# Design review: an antibody Fv against a baseplate assembly protein

The target was a baseplate assembly protein from a Chloroflexota bacterium.

Target sequence, possibly a single domain: MKNLVLPVTELPAGTRITTEGALTAQDLDDALATADPGALVALLDQHLFIAAYFRTFTVQKAGGKTTDIECIVLLFPDKAGPQAVVSGRGDAMLAFGYRPISVRQTFGDSSRAMSIDGVIRDPSGAQISVTNVRVLYALANVVVQISIQDDPKNVDPLDGVELASRELQYLRLSAPLAPPK

Starting Fv, numbered sequentially along each chain: VH: DVQLQESGPSLVKPSQTLSLTCSVTGDVSFKSPWSWIRKFPGNRLEYMGFVSGNGFALYNPSLKSRISITRDTSKNQYYLDLNSVTTEDTATYYCANLNRDYWGQGTLVTVSA VL: DIVLTQSPATLSVTPGNSVSLSCRASQSVGSKLHWYQQKSHESPRLLIKYASTLMSGIPSRFSGSGSGTDFTLSINSVETEDFGMYFCQQAYGFPLTFGGGTKLEIK

Co-folded model of the target and the binder:
Amino acid sequence: MKNLVLPVTELPAGTRITTEGALTAQDLDDALATADPGALVALLDQHLFIAAYFRTFTVQKAGGKTTDIECIVLLFPDKAGPQAVVSGRGDAMLAFGYRPISVRQTFGDSSRAMSIDGVIRDPSGAQISVTNVRVLYALANVVVQISIQDDPKNVDPLDGVELASRELQYLRLSAPLAPPK
Amino acid sequence: DVQLQESGPSLVKPSQTLSLTCSVTGDVSFKSPWSWIRKFPGNRLEYMGFVSGNGFALYNPSLKSRISITRDTSKNQYYLDLNSVTTEDTATYYCANLNRDYWGQGTLVTVSA
Amino acid sequence: DIVLTQSPATLSVTPGNSVSLSCRASQSVGSKLHWYQQKSHESPRLLIKYASTLMSGIPSRFSGSGSGTDFTLSINSVETEDFGMYFCQQAYGFPLTFGGGTKLEIK
Repeated sequence: MKNLVLPVTELPAGTRITTEGALTAQDLDDALATADPGALVALLDQHLFIAAYFRTFTVQKAGGKTTDIECIVLLFPDKAGPQAVVSGRGDAMLAFGYRPISVRQTFGDSSRAMSIDGVIRDPSGAQISVTNVRVLYALANVVVQISIQDDPKNVDPLDGVELASRELQYLRLSAPLAPPK
Repeated sequence: DVQLQESGPSLVKPSQTLSLTCSVTGDVSFKSPWSWIRKFPGNRLEYMGFVSGNGFALYNPSLKSRISITRDTSKNQYYLDLNSVTTEDTATYYCANLNRDYWGQGTLVTVSA
Repeated sequence: DIVLTQSPATLSVTPGNSVSLSCRASQSVGSKLHWYQQKSHESPRLLIKYASTLMSGIPSRFSGSGSGTDFTLSINSVETEDFGMYFCQQAYGFPLTFGGGTKLEIK
């Protein structure tokens, strides 16, 4: 599992892994930040979900500011589950206020790219505005979710798309995947 | 196996900041979002907003200039701050994880001179 | 905001009789409507998710129906433990919203 997740070597020098680990189906449902109880768990069970792993990264920037990145990979027995998850999870995110991003590129077998604006706290405790860009794609028997979060002035929605493209290339070159059916 | 407990003052004066703490015990994902919901006299429920596992927060637009929802990952605690309160903010306040149907007991906060 | 209108505001019933509670949404929410019960001095408890899916541990005398804008919670043969407040809640759009509630009380 951890070998399917974006390696830190694909990110700018000075980037640090902050957390990583395995996720259960319930953990994945919780990570949606929605009031959609059990929806993702049911979808994962229906498609015989096997395992998930996540890795978060911090890209250090000037003035003590950071860009936060998260990569989550889900493993299934075949390609039907990944495509169902991209469709169903994508629809749930749109319904909860995520907005689609216009992109020219189709990732993998299917993909969704979205963003949402909200707030976080900086180290001093001050509330600051952020944009969260999320790209979700299916490739063979896996789903990848890439998230990038920073000040709206510092994140172009296409930066999340570029990062997702790097993970997709990594998967095609480095990780064995089941062939498409 | 998961328990939520709200704590804070039961009486707050108008124009002050209402500050509440939600303490969480038991095994729950650090990625879980935590919400604050309040119930006014007369049984009207209002969703106030949430904070996600990574500190991202989203607030009800009706409250966005007055509300702050935060977390302390080291203490497994979640905080609500509501500034510039009026008597109309008198309510029972709940912290909740709506995906798991986990709710605190609720704490009544009265705003009165 | 999506407004949820519950009726009746109060419903008096003799135990053993059946009742239906109504929730109407100001716009379609598909099936993303949940029903909560809140008894005196207790926290809300989720009874039914997605209009019709009964939560584990909830008695089978509870059922839900509807989609779009009109939803119904039904209780067959009300028991004394069922008295309290019932709220519908939509999970279709942010902010999440609740209905005004129906008080179920003993006749």

All structures and binding effects here were predicted from modelled interfaces, and none was measured.

## Heavy-chain CDR2 and the target strand

Trial 1 combined heavy-chain F50->I + L58->S + Y59->F. F50 had rested on target F96, L58 had grazed target I116, D117 and G118, and Y59 had lain against target V119 while hydrogen-bonding to Q127. Predicted affinity fell sharply, and the starting Fv remained the working design. The variant could not be placed reliably on the target. Losing the ring at position 50 or the hydroxyl at 59 may have mattered, but no single substitution could be blamed.

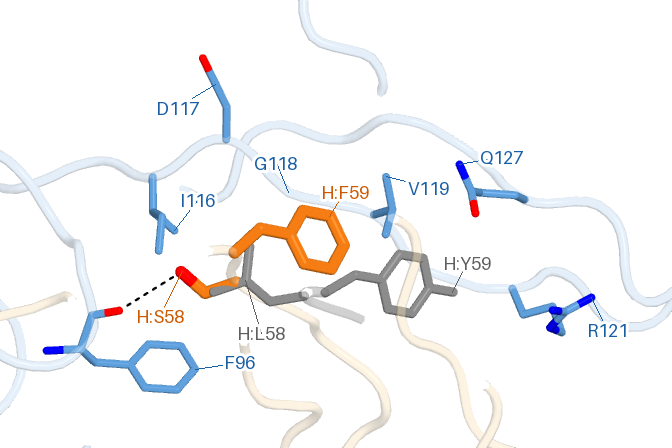
Heavy-chain L58->S + Y59->F near target I116, V119 and Q127, with old side chains in gray, new ones in orange and target residues in blue. Here and below, any dashes link polar atoms that lie close in one sampled model; the text follows the consensus of the predictions, so the two can differ.

## The CDR1 loops

In trial 2, light-chain K32->R replaced a lysine that only brushed target A92 and A95. The calculation favored it, and it entered the working design. The arginine formed a salt bridge with D36 in a target loop. Its longer reach and broad guanidinium group probably let it engage a carboxylate that lysine, despite having the same charge, had missed.

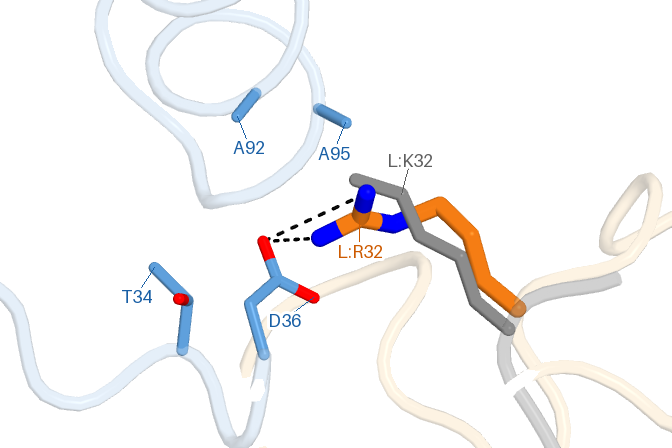
Light-chain K32->R with target T34, D36, A92 and A95.

Trial 3 made heavy-chain F30->P, removing a ring that sat against target L23 and F54. Predicted affinity was essentially unchanged, and the substitution was not kept. Proline found no consistent partner, and heavy-chain N99 lost its hydrogen bond to the target D36 backbone. The phenylalanine's hydrophobic contacts apparently contributed little on balance.

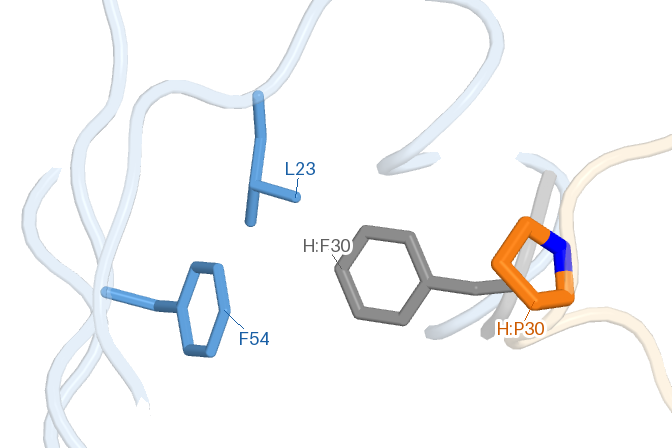
Heavy-chain F30->P beside target L23 and F54.

## The CDR3 loops

Trial 4 joined heavy-chain N99->M + R100->K with light-chain A91->Y. N99 had hydrogen-bonded to the target backbone at D29, L32 and D36. R100 had touched target Q26 and formed a salt bridge with D30, while A91 had sat against target A35. The combination was expected to reduce affinity greatly and was discarded.

Methionine lay along target A33, T34 and A35 without the hydrogen bonds, lysine kept the D30 bridge, and tyrosine covered target A35, D36 and P37. Light-chain H34 lost its bond to the target A35 backbone, and light-chain L46 lost contact with target P37. Missing polar bonds and crowding of this loop were plausible causes, though the trial did not separate them.

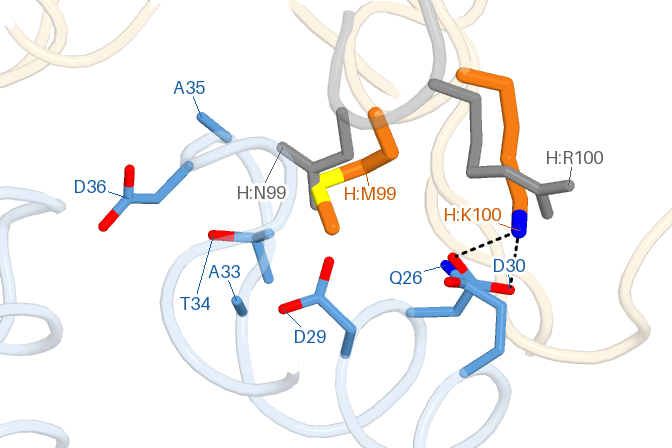
Heavy-chain N99->M + R100->K with target Q26, D29, D30 and A33 through D36.

Light-chain Y92->Q, in trial 5, exchanged a tyrosine that scarcely reached target A95. The calculation showed no real preference, so tyrosine stayed. Glutamine made only glancing contact with target A95 and F96, while heavy-chain N99 traded its hydrogen bond to the target D36 backbone for one to D30. Neither side chain at position 92 seemed to contribute much.

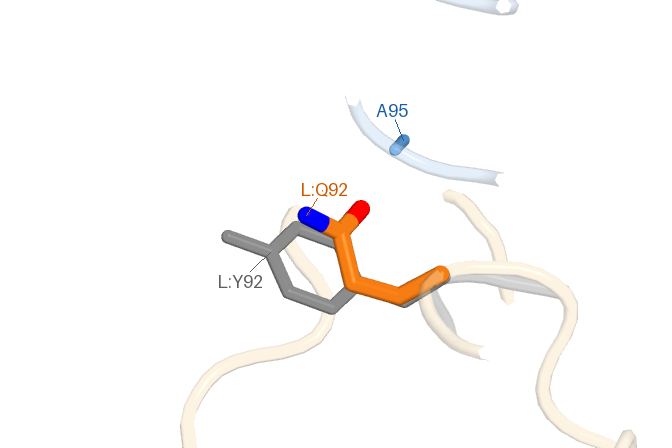
Light-chain Y92->Q next to target A95.

## Heavy-chain CDR2 and other loop contacts

Trial 6 paired heavy-chain F56->M + light-chain L96->T. F56 had lain across target strand residues I116, D117, G118 and V130, whereas L96 had only skimmed target A35 and F96. Predicted affinity was lower, and neither substitution was retained. Methionine kept the strand contacts except D117, and threonine grazed target A35. New contacts appeared from heavy-chain P33 to target A31 and from heavy-chain F50 and L98 to target T34. A flexible methionine may have covered the strands less well than a flat ring, although the light-chain change could also have contributed.

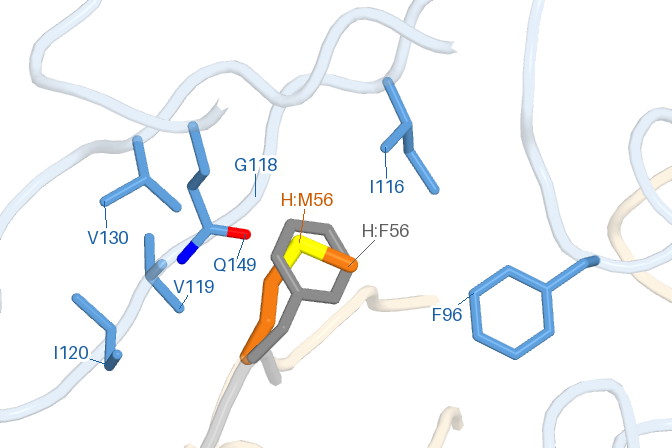
Heavy-chain F56->M among target I116, G118, I120 and V130.

Trial 7 introduced heavy-chain G55->L at a glycine in marginal contact with target V119 and I120. This was expected to hurt binding, and the working design kept glycine. Leucine touched the same residues just as faintly, so the contacts did not explain the result. Glycine may have allowed a loop shape that leucine strained.

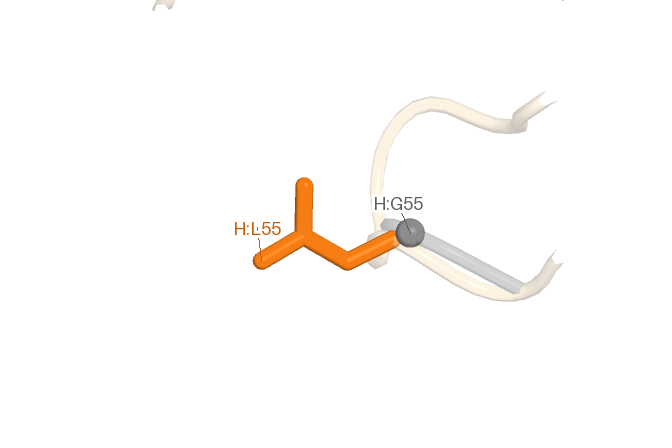
Heavy-chain G55->L, with no target residue near enough to be drawn.

In trial 8, the substitutions were heavy-chain K31->F + A57->V. K31 had touched target L23 and F54 and formed a salt bridge with E70, and A57 had shared a backbone hydrogen bond with target V119. Predicted affinity held about level, and the pair was not carried forward.

Phenylalanine gave up the bridge and settled against target L23, D27, A31 and F54. Valine preserved the backbone bond and added packing against V119. Elsewhere, heavy-chain F50 and N99 gained contacts around target A33 and T34, but heavy-chain F30 left target F54 and light-chain H34 lost its bond to target A35. The gains and losses may have cancelled.

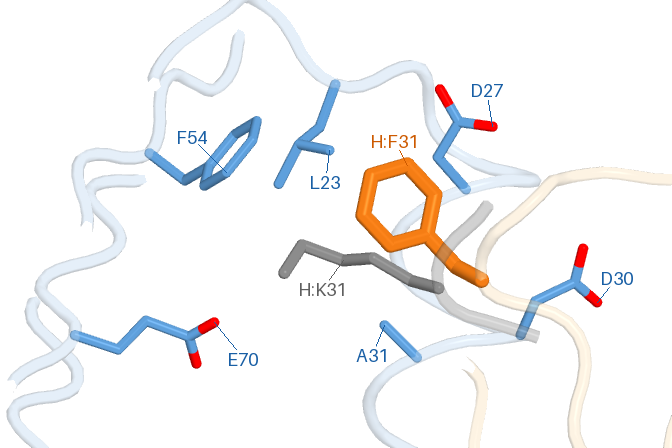
Heavy-chain K31->F with target L23, D27, A31, F54 and E70.

Trial 9 tested heavy-chain F56->N alone, replacing the ring that covered target I116, D117, G118 and V130. The calculation strongly disfavored it, and F56 stayed. No dependable bound arrangement emerged, so new contacts could not be assigned. A small polar amide was probably a poor substitute for a broad hydrophobic surface, especially over a target glycine, which leaves room for a ring to lie close to the backbone.

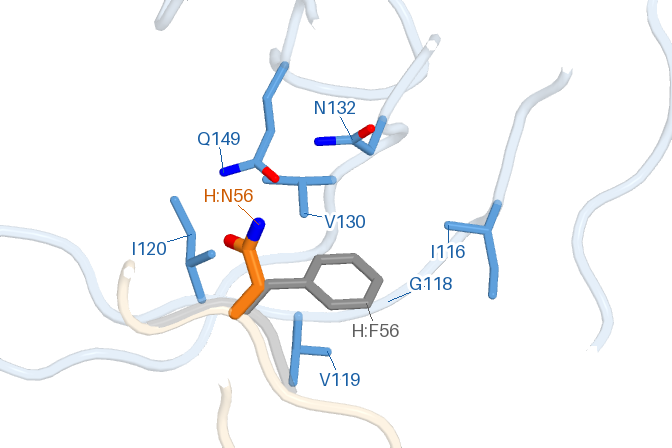
Heavy-chain F56->N laid onto the earlier design's pose, near target I116, G118, I120 and V130.

## The target helix and loop from D29 to P37

Heavy-chain N99->V, in trial 10, removed the amide from a residue that hydrogen-bonded to the target backbone at D29, L32 and D36. Predicted affinity fell, and the substitution was dropped. Valine merely rested against target A33. Heavy-chain R100 gained bonds to target Q26 and D29, but light-chain R32 and Y50 lost theirs to target D36, and Y50 also left target A39. As with methionine in trial 4, a nonpolar side chain seemed unable to replace the amide's hold on the backbone.

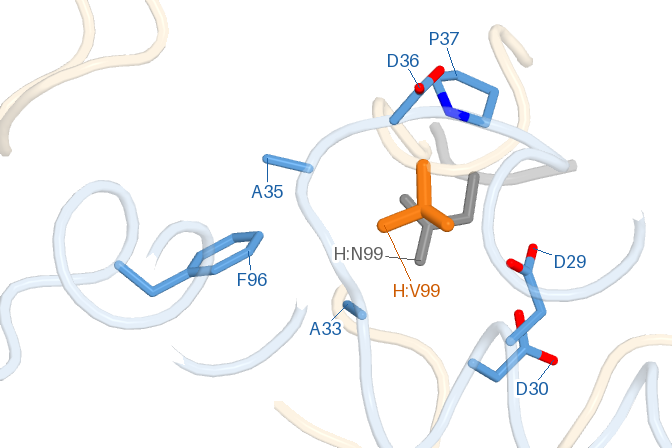
Heavy-chain N99->V near target D29, D30, A33 and D36.

Trial 11 made heavy-chain P33->Y, where proline had contacted target L32 and A33. The substitution was expected to enhance affinity and joined the working design. Tyrosine sat against target A31 and T34, although heavy-chain N99 lost its bond to the target D36 backbone. The larger side chain may have filled space at the end of the target helix, or removing proline may have relaxed the binder loop.

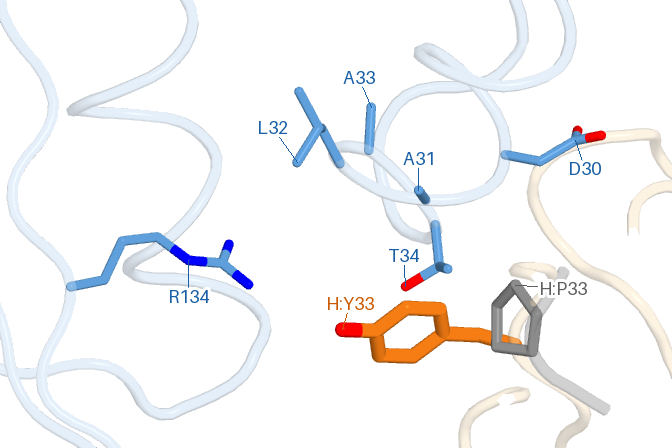
Heavy-chain P33->Y alongside target A31, L32, A33 and T34.

## CDR1 and CDR2 of both chains

Trial 12 combined heavy-chain F30->P + K31->R with light-chain G30->S. F30 had touched target F54, and K31 had contacted target L23, A31 and F54 while bridging to E70. Light-chain G30 had no regular partner. Predicted affinity rose, and all three substitutions were adopted.

Arginine kept the contact with target A31 and the E70 bridge, while neither proline nor serine steadily engaged the target. Heavy-chain L98 gained contact with target A35 and heavy-chain N99 regained its bond to the target D36 backbone, but heavy-chain F56 lost target D117. Since F30->P alone had been neutral in an earlier background, the benefit may have come from arginine, serine or the combination. The contacts did not settle which.

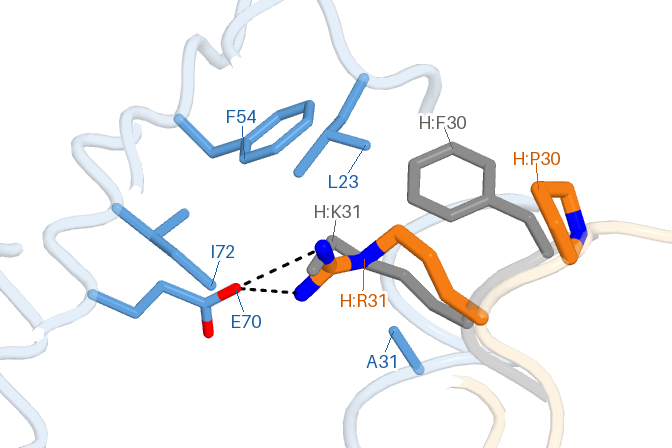
Heavy-chain F30->P + K31->R with target L23, A31, F54 and E70.

In trial 13, heavy-chain L58->K + light-chain M55->E replaced a leucine lying against target I116 and a methionine with no lasting target contact. The pair was favored by the calculation and carried forward. Lysine retained I116, reached target G97 and hydrogen-bonded to the target D117 backbone. Heavy-chain F56 recovered its contact with D117, and light-chain R32 added one with target D91. Lysine plausibly helped by offering both a hydrocarbon stem and a hydrogen-bonding tip. The glutamate made no steady contact, but an indirect contribution remained possible.

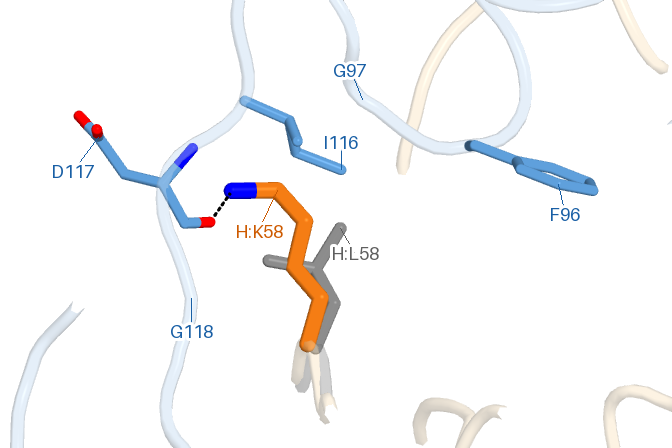
Heavy-chain L58->K beside target G97, I116 and D117.

Trial 14, heavy-chain S29->A, removed the hydroxyl from a serine resting against target D30. Predicted affinity hardly moved, and serine was retained. Alanine only brushed D30, which suggested that this contact mattered little.

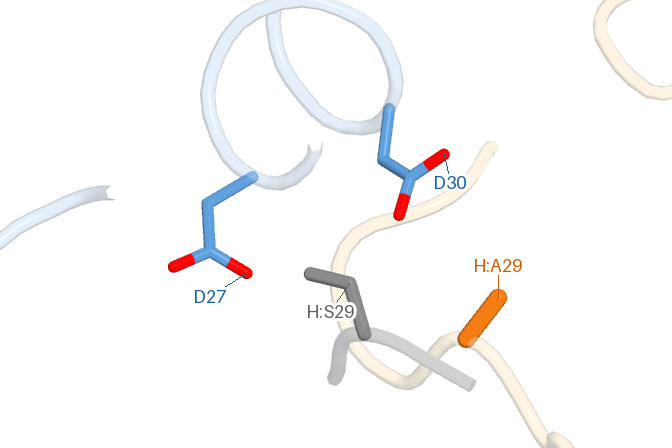
Heavy-chain S29->A near target D27 and D30.

Trial 15 made heavy-chain R31->F + Y33->P + K58->L, the latter two restoring starting residues. R31 had touched target A31 and bridged to E70, Y33 had contacted target A31 and F96, and K58 had engaged target G97, I116 and the D117 backbone. The set was expected to reduce affinity and was not adopted.

Phenylalanine lay against target L23 and A31, proline against target T34, and leucine against target I116 alone. The salt bridge, the tyrosine's packing and the backbone bond vanished together, so their costs could not be separated. Trial 11 did suggest that losing tyrosine was part of the reason.

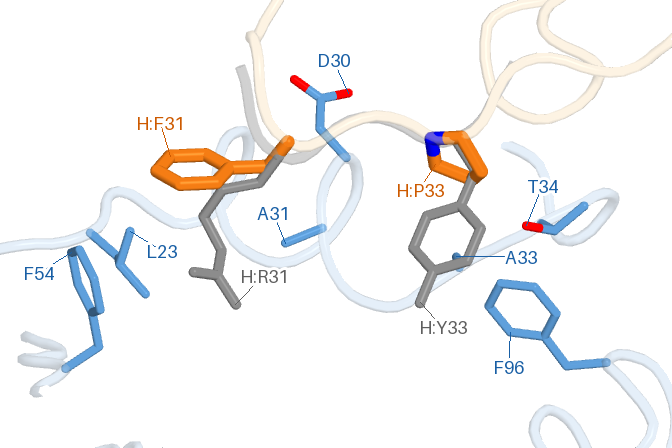
Heavy-chain R31->F + Y33->P with target L23, A31, T34 and F96.

## Heavy-chain CDR3 and the acidic helix

Trial 16 isolated heavy-chain R100->K, at an arginine that touched target Q26 and formed a salt bridge with D30. The calculation rated the two about equally, and arginine stayed. Lysine bridged to both target D29 and D30 but no longer rested on Q26. Either positive side chain appeared to suit this acidic patch, which implied that the predicted loss in trial 4 arose from its other substitutions or from the combination.

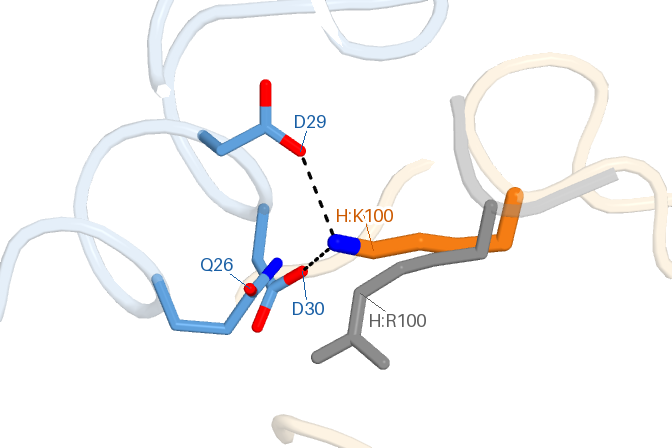
Heavy-chain R100->K with target Q26, D29 and D30.

## The interface as a whole

The best design overall was the working design from trial 13: VH: DVQLQESGPSLVKPSQTLSLTCSVTGDVSPRSYWSWIRKFPGNRLEYMGFVSGNGFAKYNPSLKSRISITRDTSKNQYYLDLNSVTTEDTATYYCANLNRDYWGQGTLVTVSA VL: DIVLTQSPATLSVTPGNSVSLSCRASQSVSSRLHWYQQKSHESPRLLIKYASTLESGIPSRFSGSGSGTDFTLSINSVETEDFGMYFCQQAYGFPLTFGGGTKLEIK

It carried heavy-chain F30->P + K31->R + P33->Y + L58->K and light-chain G30->S + K32->R + M55->E. Its predicted affinity was far higher than that of the starting Fv, and its interface was modelled with confidence.

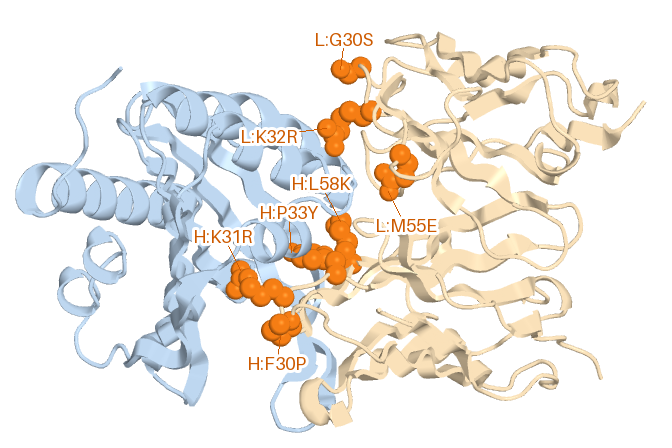
The whole final complex, with the target in pale blue, the binder in pale orange and side chains that differ from the start as orange spheres.

Along the target strands, the predictions favored an aromatic ring at heavy-chain 56, over target I116, G118 and V130. Heavy-chain A57 paired with the target V119 backbone, heavy-chain Y59 lay against the same residue, and heavy-chain F50 and light-chain F94 met target F96. Lysine at heavy-chain 58 added a bond to the target D117 backbone, though it was favored only as part of a pair.

Around the acidic helix and following loop, the predictions favored hydrogen-bonding asparagine at heavy-chain 99, tyrosine at heavy-chain 33 and arginine at light-chain 32, facing target D36. Single substitutions supported each of these choices. Heavy-chain 100 accepted either arginine or lysine opposite target D30. Arginine at heavy-chain 31, facing target E70, was supported only in combination.

The calculation disfavored a small polar residue at heavy-chain 56, nonpolar replacements at heavy-chain 99 and leucine in place of heavy-chain G55. Combined trials also cautioned against changing heavy-chain F50, L58 and Y59 together and, less certainly, against bulk at light-chain A91. The substitutions tried alone at heavy-chain 29 and 30 and light-chain 92 made little predicted difference, leaving those positions as plausible places for variation.